The site on the bacterial ribonuclease VapC poses a problem of mixed chemistry. Nonpolar side chains lie beside glycine-containing loops and several arginines, so a binder must cover a greasy surface while accommodating backbone polar groups and positive charge.

Target sequence: MLTYMLDTDTVSFALRGRGGVPSRLLEHRPSEICISSITLAELRFGAEARRSRKLHRLIDTFVGSVMVIPFDEAAADRFAPVAAALARRGEPIGTFDTLMAAHALSRGLTFVTNNSKHFERVGGLKTENWG

Starting minibinder, 65 residues: MKEFYEFFKKFSKTSEDPREHAFRLMAELLLIMKKRRDNGGSFSDKEYDEFLDLIEEEVKEFKKK

Predicted complex (target, then binder):
Amino acid sequence: MLTYMLDTDTVSFALRGRGGVPSRLLEHRPSEICISSITLAELRFGAEARRSRKLHRLIDTFVGSVMVIPFDEAAADRFAPVAAALARRGEPIGTFDTLMAAHALSRGLTFVTNNSKHFERVGGLKTENWG
Amino acid sequence: MKEFYEFFKKFSKTSEDPREHAFRLMAELLLIMKKRRDNGGSFSDKEYDEFLDLIEEEVKEFKKK
């Protein structure tokens, strides 16, 4: 059963050989782990901006080994109230971060991030830091 | 080469499920990359390509079904 959605920075650190994500992935089954298609877009943008064939290949291989969940209508429906609440409080977290948070909320997933202070602002979002 | 042997040994023992094979291989690659980086090293391009070749083959086998 799908349980965890990894944020972009979490994946990026792991792909560079940093952080605790590799050890935590070994504790889980592939059916429990996903990334948003928003995260996929950000990873591929990063590889394209760096003109790195090596990074593109690594991203494609990683993406082939985990679930990629499309940002769908249910996620879009969650984005508006999340973004509006953050704006009313004067606590914006960035558009891509808000999209990913809304996506995790729409699927009832725990959002894995190293930026807990950032995502704590999102009401109802469960977070974990895998290091 | 020792890392390759340990990598293959773990893969051989883990699962008959092709998706699980690819996932575990990917996680093991990332862990080996972290371990080598923590010790001040890096992968050569050849080592890197060899690991990815193995994982990509497992992904292809999974998707054929």

The binder meets the site with its second and third helices. Helix 2 lays nonpolar side chains across target Leu15, Pro22, Leu25 and Phe62, while helix 3 runs past target Arg57, Leu58 and Thr61. All structures and outcomes described here are computed predictions, and none has been measured.

## Step 1: Arg19 and Glu56

R19W/E56N scores above the starting design, and both swaps are kept. On helix 2, Arg19 touches only target Pro30, whereas the broad Trp19 also reaches Ser31 and Met67 and hydrogen-bonds to the Ser65 backbone. On helix 3, Asn56 retains a hydrogen bond to target Thr61 but gives up the salt bridge to Arg57. The tryptophan's wider coverage plausibly outweighs that loss, though neither swap is tested alone.

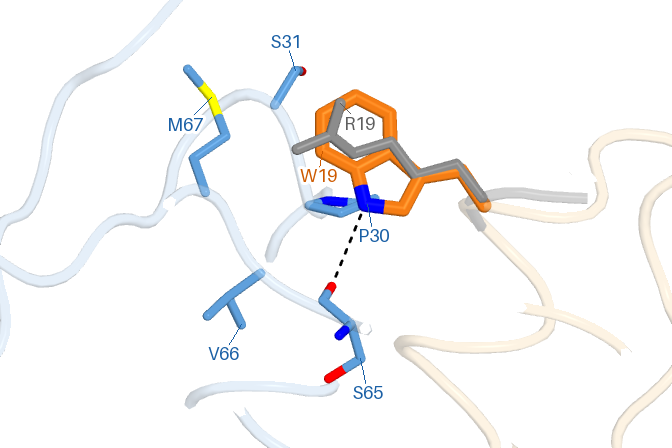
R19W, with the old side chain gray, the new one orange and target residues, including Pro30, Ser65 and Met67, blue. Throughout, dashed lines are the polar contacts of just the one model drawn; only those that persist from model to model count as bonds in the text.

## Step 2: Glu20 and Glu28

E20R/E28M scores far below the best design so far and is discarded. Beforehand, these helix 2 glutamates pair with target Arg29 and touch target Leu26, respectively. The variant cannot be placed reliably, so repulsion between binder Arg20 and target Arg29 is only a possible cause.

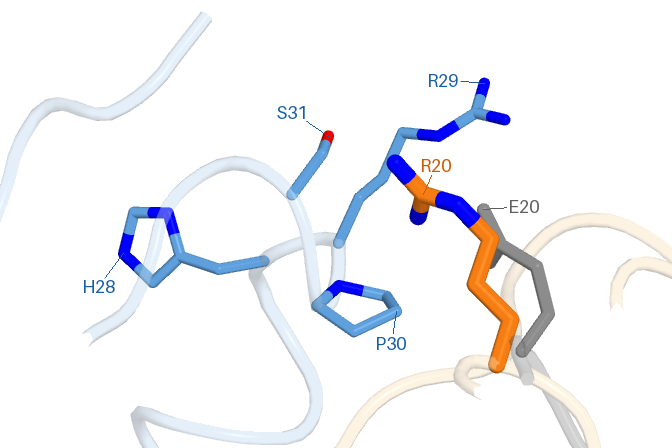
E20R laid onto the earlier pose, near target Arg29 and Pro30.

## Step 3: Phe23, Leu31 and Lys34

With F23Y/L31Y/K34V, the binder scores below the best design so far, which stands. Tyr23 adds a hydrogen bond to the target's Leu25 backbone. Farther along helix 2, Tyr31 loses the leucine's contacts with target Pro22 and Ser23, and Val34 trades target Gly19 for Arg18 and Pro22.

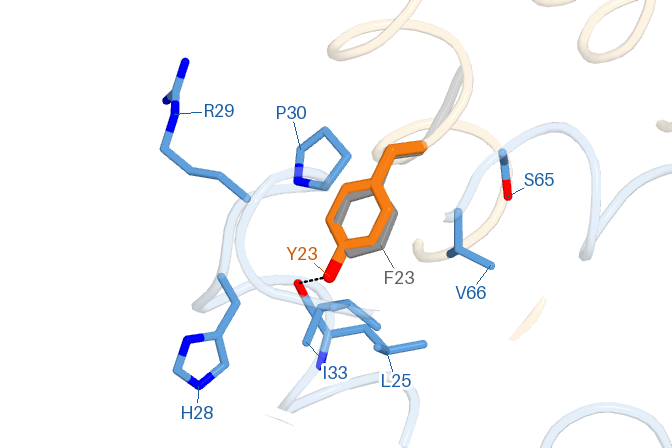
F23Y among target Leu25, His28, Pro30 and Ile33.

## Step 4: Leu30 and Phe43

L30Y/F43H falls far below the best design so far and is dropped. Binder Leu30 nestles among target Ala14, Leu15, Pro22 and Phe62, while Phe43, in a binder loop, only grazes target Lys54. No dependable binding geometry emerges for the variant, perhaps because tyrosine is too large for that nonpolar pocket.

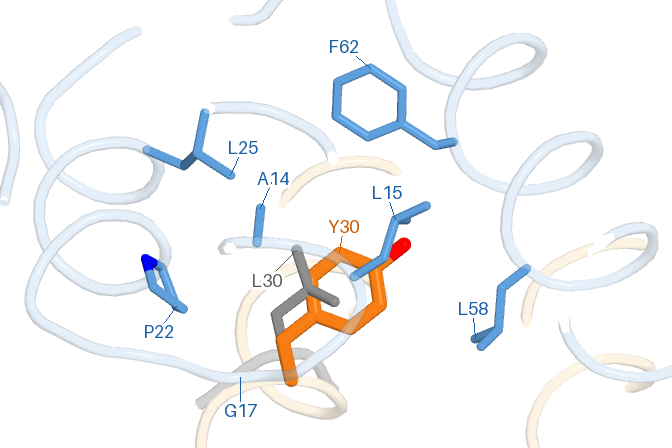
L30Y with target Ala14, Leu15, Pro22 and Phe62.

## Step 5: Ala22 and Arg37

The helix 2 pair A22G/R37L scores below the best design so far and is not kept. Arg37 lies along target Gly17 and Arg18 despite the like charge, but the shorter leucine scarcely reaches that loop. Position 22 skims target Ser65 either way, although glycine may loosen the helix.

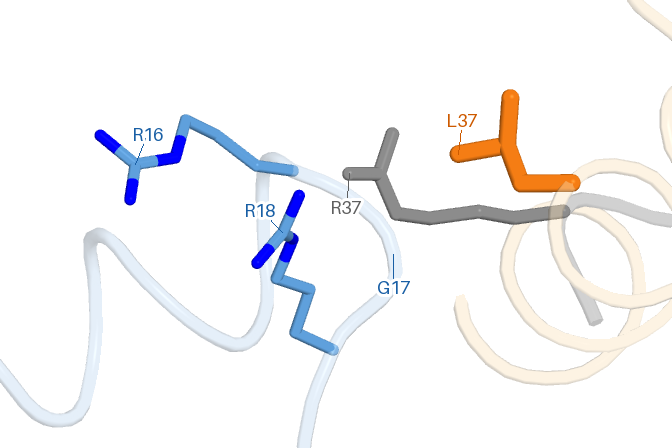
R37L beside target Arg16, Gly17 and Arg18.

## Step 6: Ala27 and Glu28

A27M/E28Y scores about level with the best design so far, which stays. Met27 keeps the alanine's contacts with target Leu25 and Leu26 and extends to Pro22 and Phe62, while Tyr28 loses touch with target Leu26. Gains and losses along helix 2 may cancel.

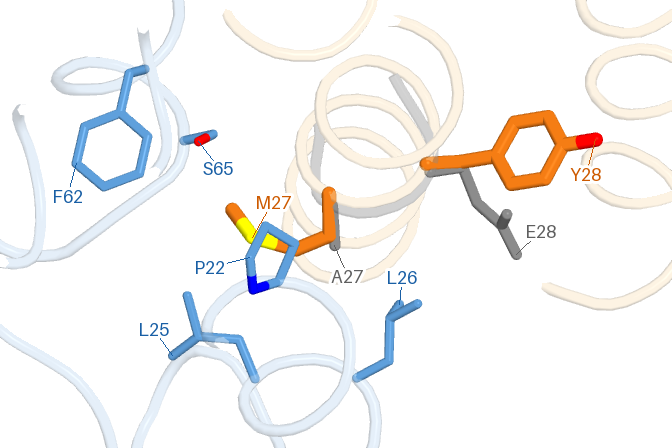
A27M/E28Y near target Pro22, Leu25, Leu26 and Phe62.

## Step 7: Phe23, Leu30 and Leu31

F23Y/L30V/L31Y is rejected, scoring far below the best design so far. Tyr23 again bonds to the target backbone, and Tyr31 keeps the leucine's partners, but the shorter Val30 no longer reaches target Leu15 or Phe62. Both tyrosines also appear in the milder setback of step 3, which suggests that an underfilled pocket adds to the cost.

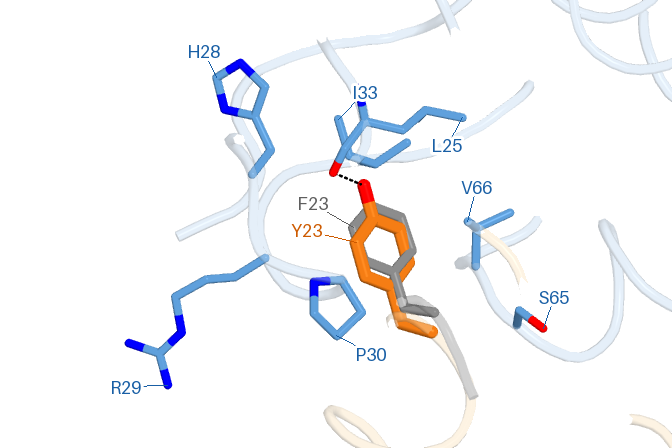
F23Y with target Leu25, His28, Pro30 and Val66.

## Step 8: Asp53, Ile55 and Val59

On helix 3, D53E/I55M/V59A scores far below the best design so far and is set aside. Glu53 loses the aspartate's salt bridge to target Arg57, Met55 only brushes target Thr61, and Ala59 falls short of target Gly64. Each swap weakens a contact, so none can be singled out.

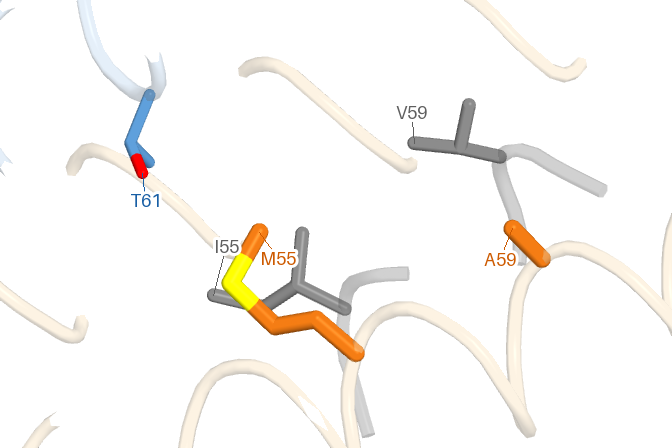
I55M/V59A near target Thr61, with the old binder laid onto the new pose.

## Step 9: Glu20, Ala27 and Leu30

E20V/A27F/L30M lands far below the best design so far and goes no further. The swaps remove the charge that pairs with target Arg29, put a large ring where alanine meets target Leu25 and Leu26, and replace the branched leucine beside target Phe62. Any could matter, and the variant's placement is too uncertain to tell.

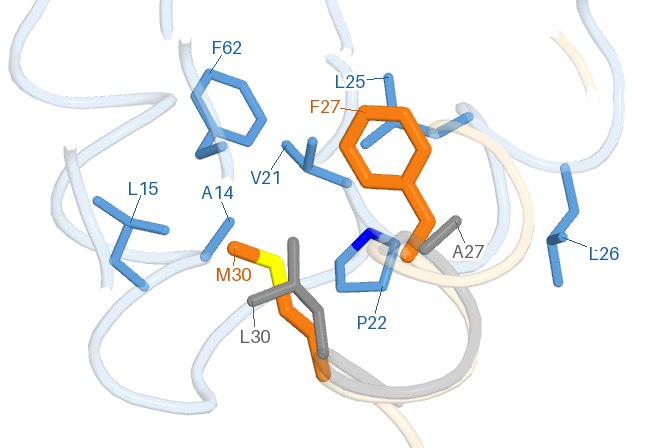
A27F/L30M laid onto the earlier pose, near target Leu15, Leu25 and Phe62.

## Step 10: Phe23, Met33 and Arg37

F23Y/M33G/R37F scores far below the best design so far and is discarded. Tyr23 makes its usual hydrogen bond, but Phe37 keeps only target Arg18, losing Gly17. Gly33 gives up light contacts with target Leu15 and Leu58 and may also destabilize helix 2.

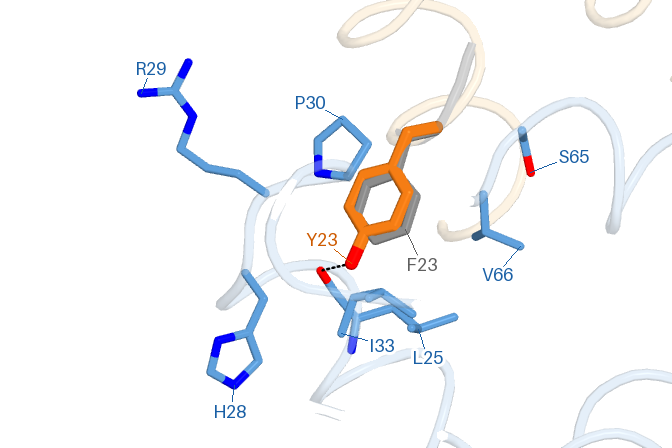
F23Y beside target Leu25, Arg29, Ile33 and Val66.

## Step 11: Met26 and Leu30

M26K/L30K puts the score far below that of the best design so far, and neither swap survives. Both original helix 2 side chains lie against target Phe62. The variant has no trustworthy pose, probably because burying lysines in this nonpolar patch would strip water from their charges without compensation.

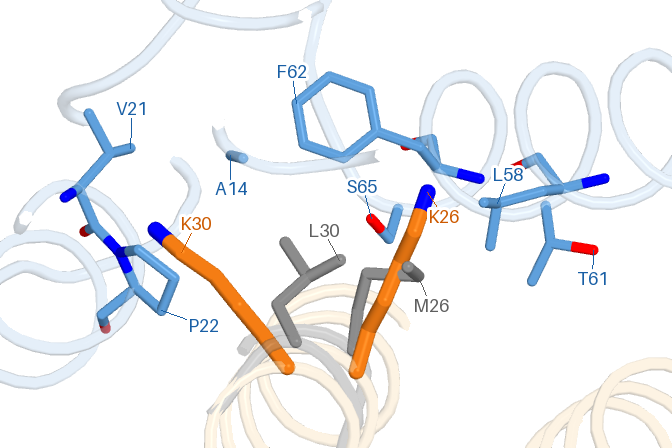
M26K/L30K laid onto the earlier pose, near target Pro22, Thr61 and Phe62.

## Step 12: Glu20 and Val59

E20Y/V59R scores far below the best design so far and is dropped. Tyr20 rests against target Arg29 and Pro30 but cannot replace the glutamate's salt bridge. Arg59 touches target Gly64, as valine does. Both swaps make the binder more positive, which may suit this arginine-rich site poorly.

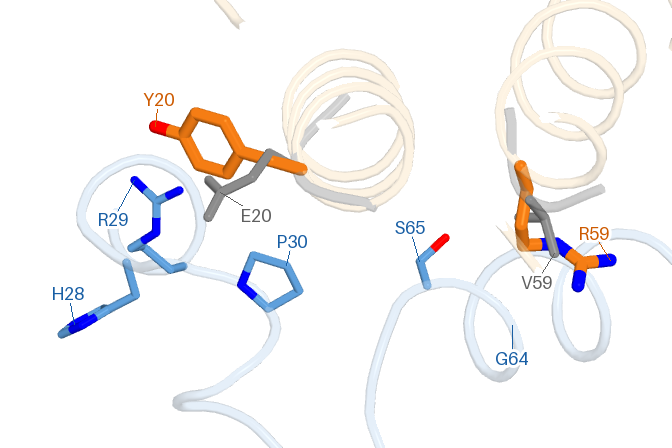
E20Y/V59R with target Arg29, Pro30 and Gly64.

## Step 13: Asp49 and Val59

D49E/V59F comes in below the best design so far and is not adopted. Glu49 preserves the salt bridge from helix 3 to target Arg57, while Phe59, despite its size, makes less contact with target Gly64 than valine does. Shape may matter more than bulk there.

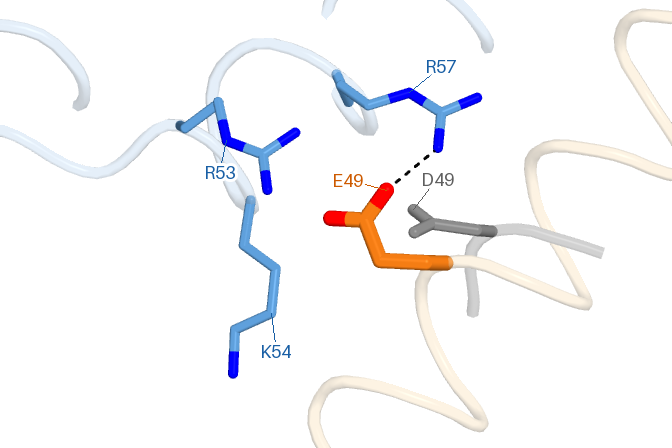
D49E near target Arg53, Lys54 and Arg57.

## Step 14: Glu50 and Val59

E50F/V59I scores above the best design so far, and both swaps carry forward. Isoleucine keeps valine's branching and adds a carbon, reaching target Thr61 as well as Gly64. Position 50, also on helix 3, has no lasting target contact before or after. Ile59 thus offers the more direct explanation, although Phe50 could act indirectly.

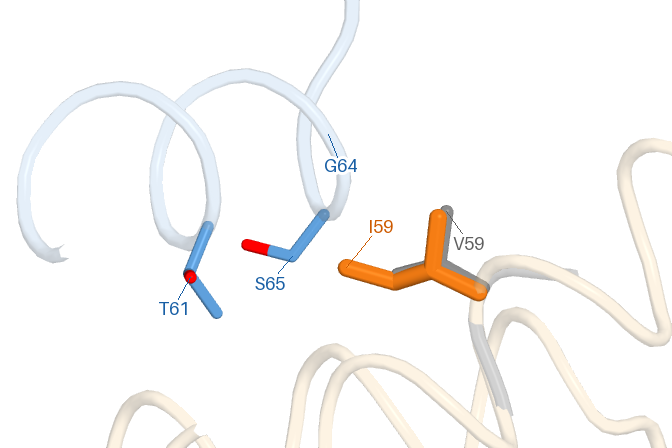
V59I beside target Thr61, Gly64 and Ser65.

## Step 15: Asp49 and Ile59

D49E/I59T scores below the best design so far and is rejected. The smaller, polar Thr59 keeps target Gly64 but loses Thr61, and this time Glu49 fails to hold the salt bridge to target Arg57. Either loss could account for the decline.

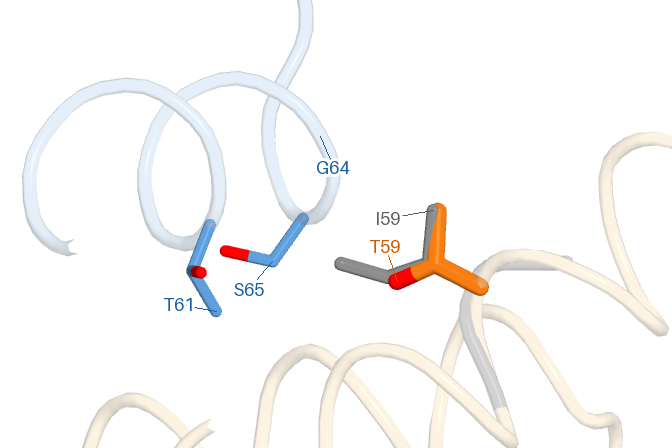
I59T beside target Thr61, Gly64 and Ser65.

## Step 16: Arg37 and Lys63

R37H/K63R roughly ties with the best design so far and is not retained. His37 covers target Gly17 and Arg18 without the arginine's like charge. Near the end of helix 3, Arg63 hydrogen-bonds to the backbone of target Gly64, which lysine only grazes. The contacts do not explain why these apparent gains bring no benefit.

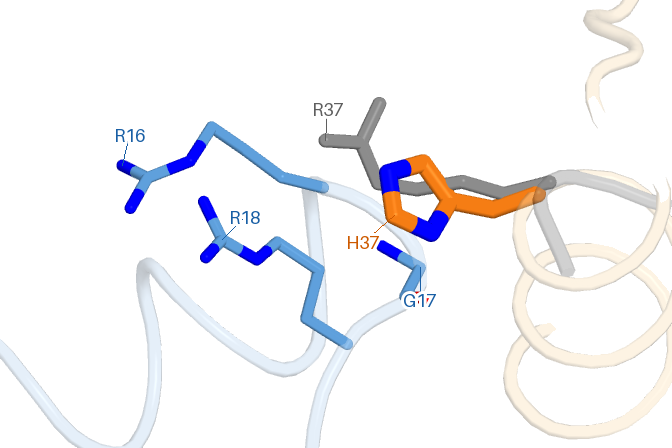
R37H near target Arg16, Gly17 and Arg18.

## Step 17: Phe23, Tyr48 and Glu58

F23Y/Y48I/E58F scores above the best design so far, and all three swaps are kept. Tyr23 preserves the phenylalanine's contacts, adds target His28 and bonds to the Leu25 backbone. On helix 3, Ile48 touches target Leu58 as well as the tyrosine's partner Lys54, while position 58 stays off the interface. Tyr23 forms the same bond in three losing designs, so the accompanying swaps seem to decide the outcome, and its own contribution is unresolved.

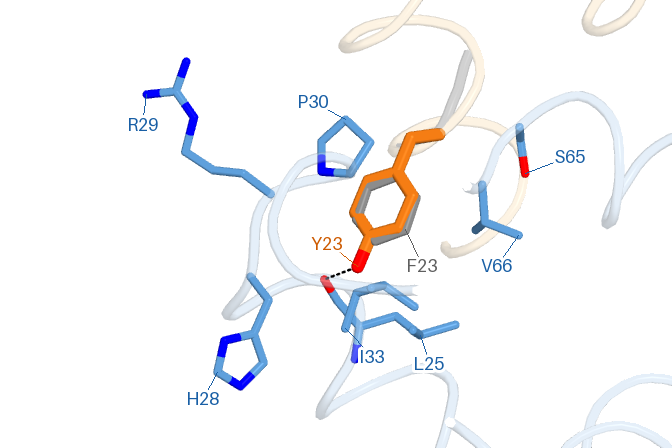
F23Y among target Leu25, His28, Pro30 and Ile33.

## Step 18: Arg37 and Lys65

R37H/K65Q scores about the same as the best design so far and is left out. His37 gains a hydrogen bond to target Arg18, and the binder's terminal residue stays clear of the target in either form. Elsewhere, binder Asp45 loses a salt bridge to target Lys54, possibly offsetting the gain.

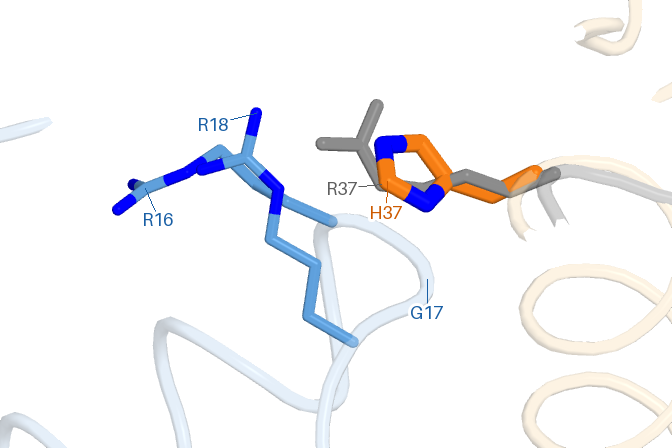
R37H with target Arg16, Gly17 and Arg18.

## What the target wants

The best design overall comes from step 17. It carries R19W/F23Y/Y48I/E50F/E56N/E58F/V59I, scores far above the start and has a confidently predicted interface.

Final sequence: MKEFYEFFKKFSKTSEDPWEHAYRLMAELLLIMKKRRDNGGSFSDKEIDFFLDLINEFIKEFKKK

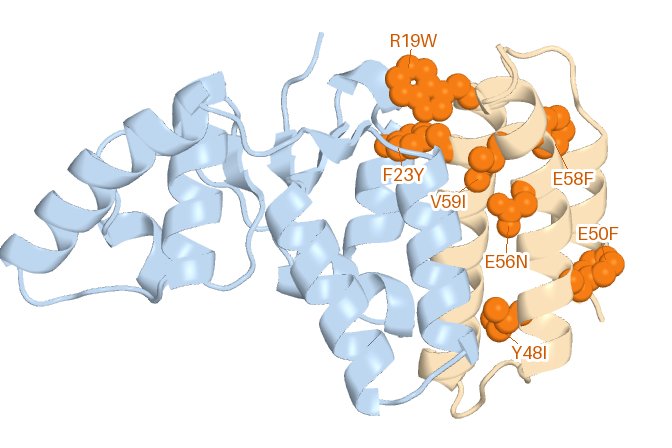
The final complex, with the target pale blue, the binder pale orange and side chains that differ from the start as orange spheres.

Because swaps are always tested in groups, preferences at single positions are inferences. On helix 2, the predictions favor a nonpolar center, with Leu30 in the pocket formed by target Ala14, Leu15, Pro22 and Phe62, flanked by binder Met26 and Leu31. They also favor an acid at position 20, opposite target Arg29. Every design that replaces Leu30 or Glu20 scores far lower. Around target Pro30, the best design uses aromatic residues, Trp19 and Tyr23, that both cover surface and hydrogen-bond to backbone. Position 37 appears to accept arginine or histidine, polar side chains that span target Gly17 and Arg18.

On helix 3, the predictions favor branched aliphatic residues at positions 48, 52, 55 and 59, lining target Leu58, Thr61 and Gly64. Binder Asp45, Asp49 and Asp53 complement target Lys54, Arg53 and Arg57, and binder Asn56 hydrogen-bonds to target Thr61.

The predictions disfavor designs that bury charge in the central patch, reshape residue 30, give up the salt bridge to target Arg29, put glycine in helix 2 or make position 37 hydrophobic. At position 59, designs with isoleucine or valine fare better than those with smaller, polar or bulkier residues. An extra hydrogen bond or a larger side chain is no guarantee of better predicted binding.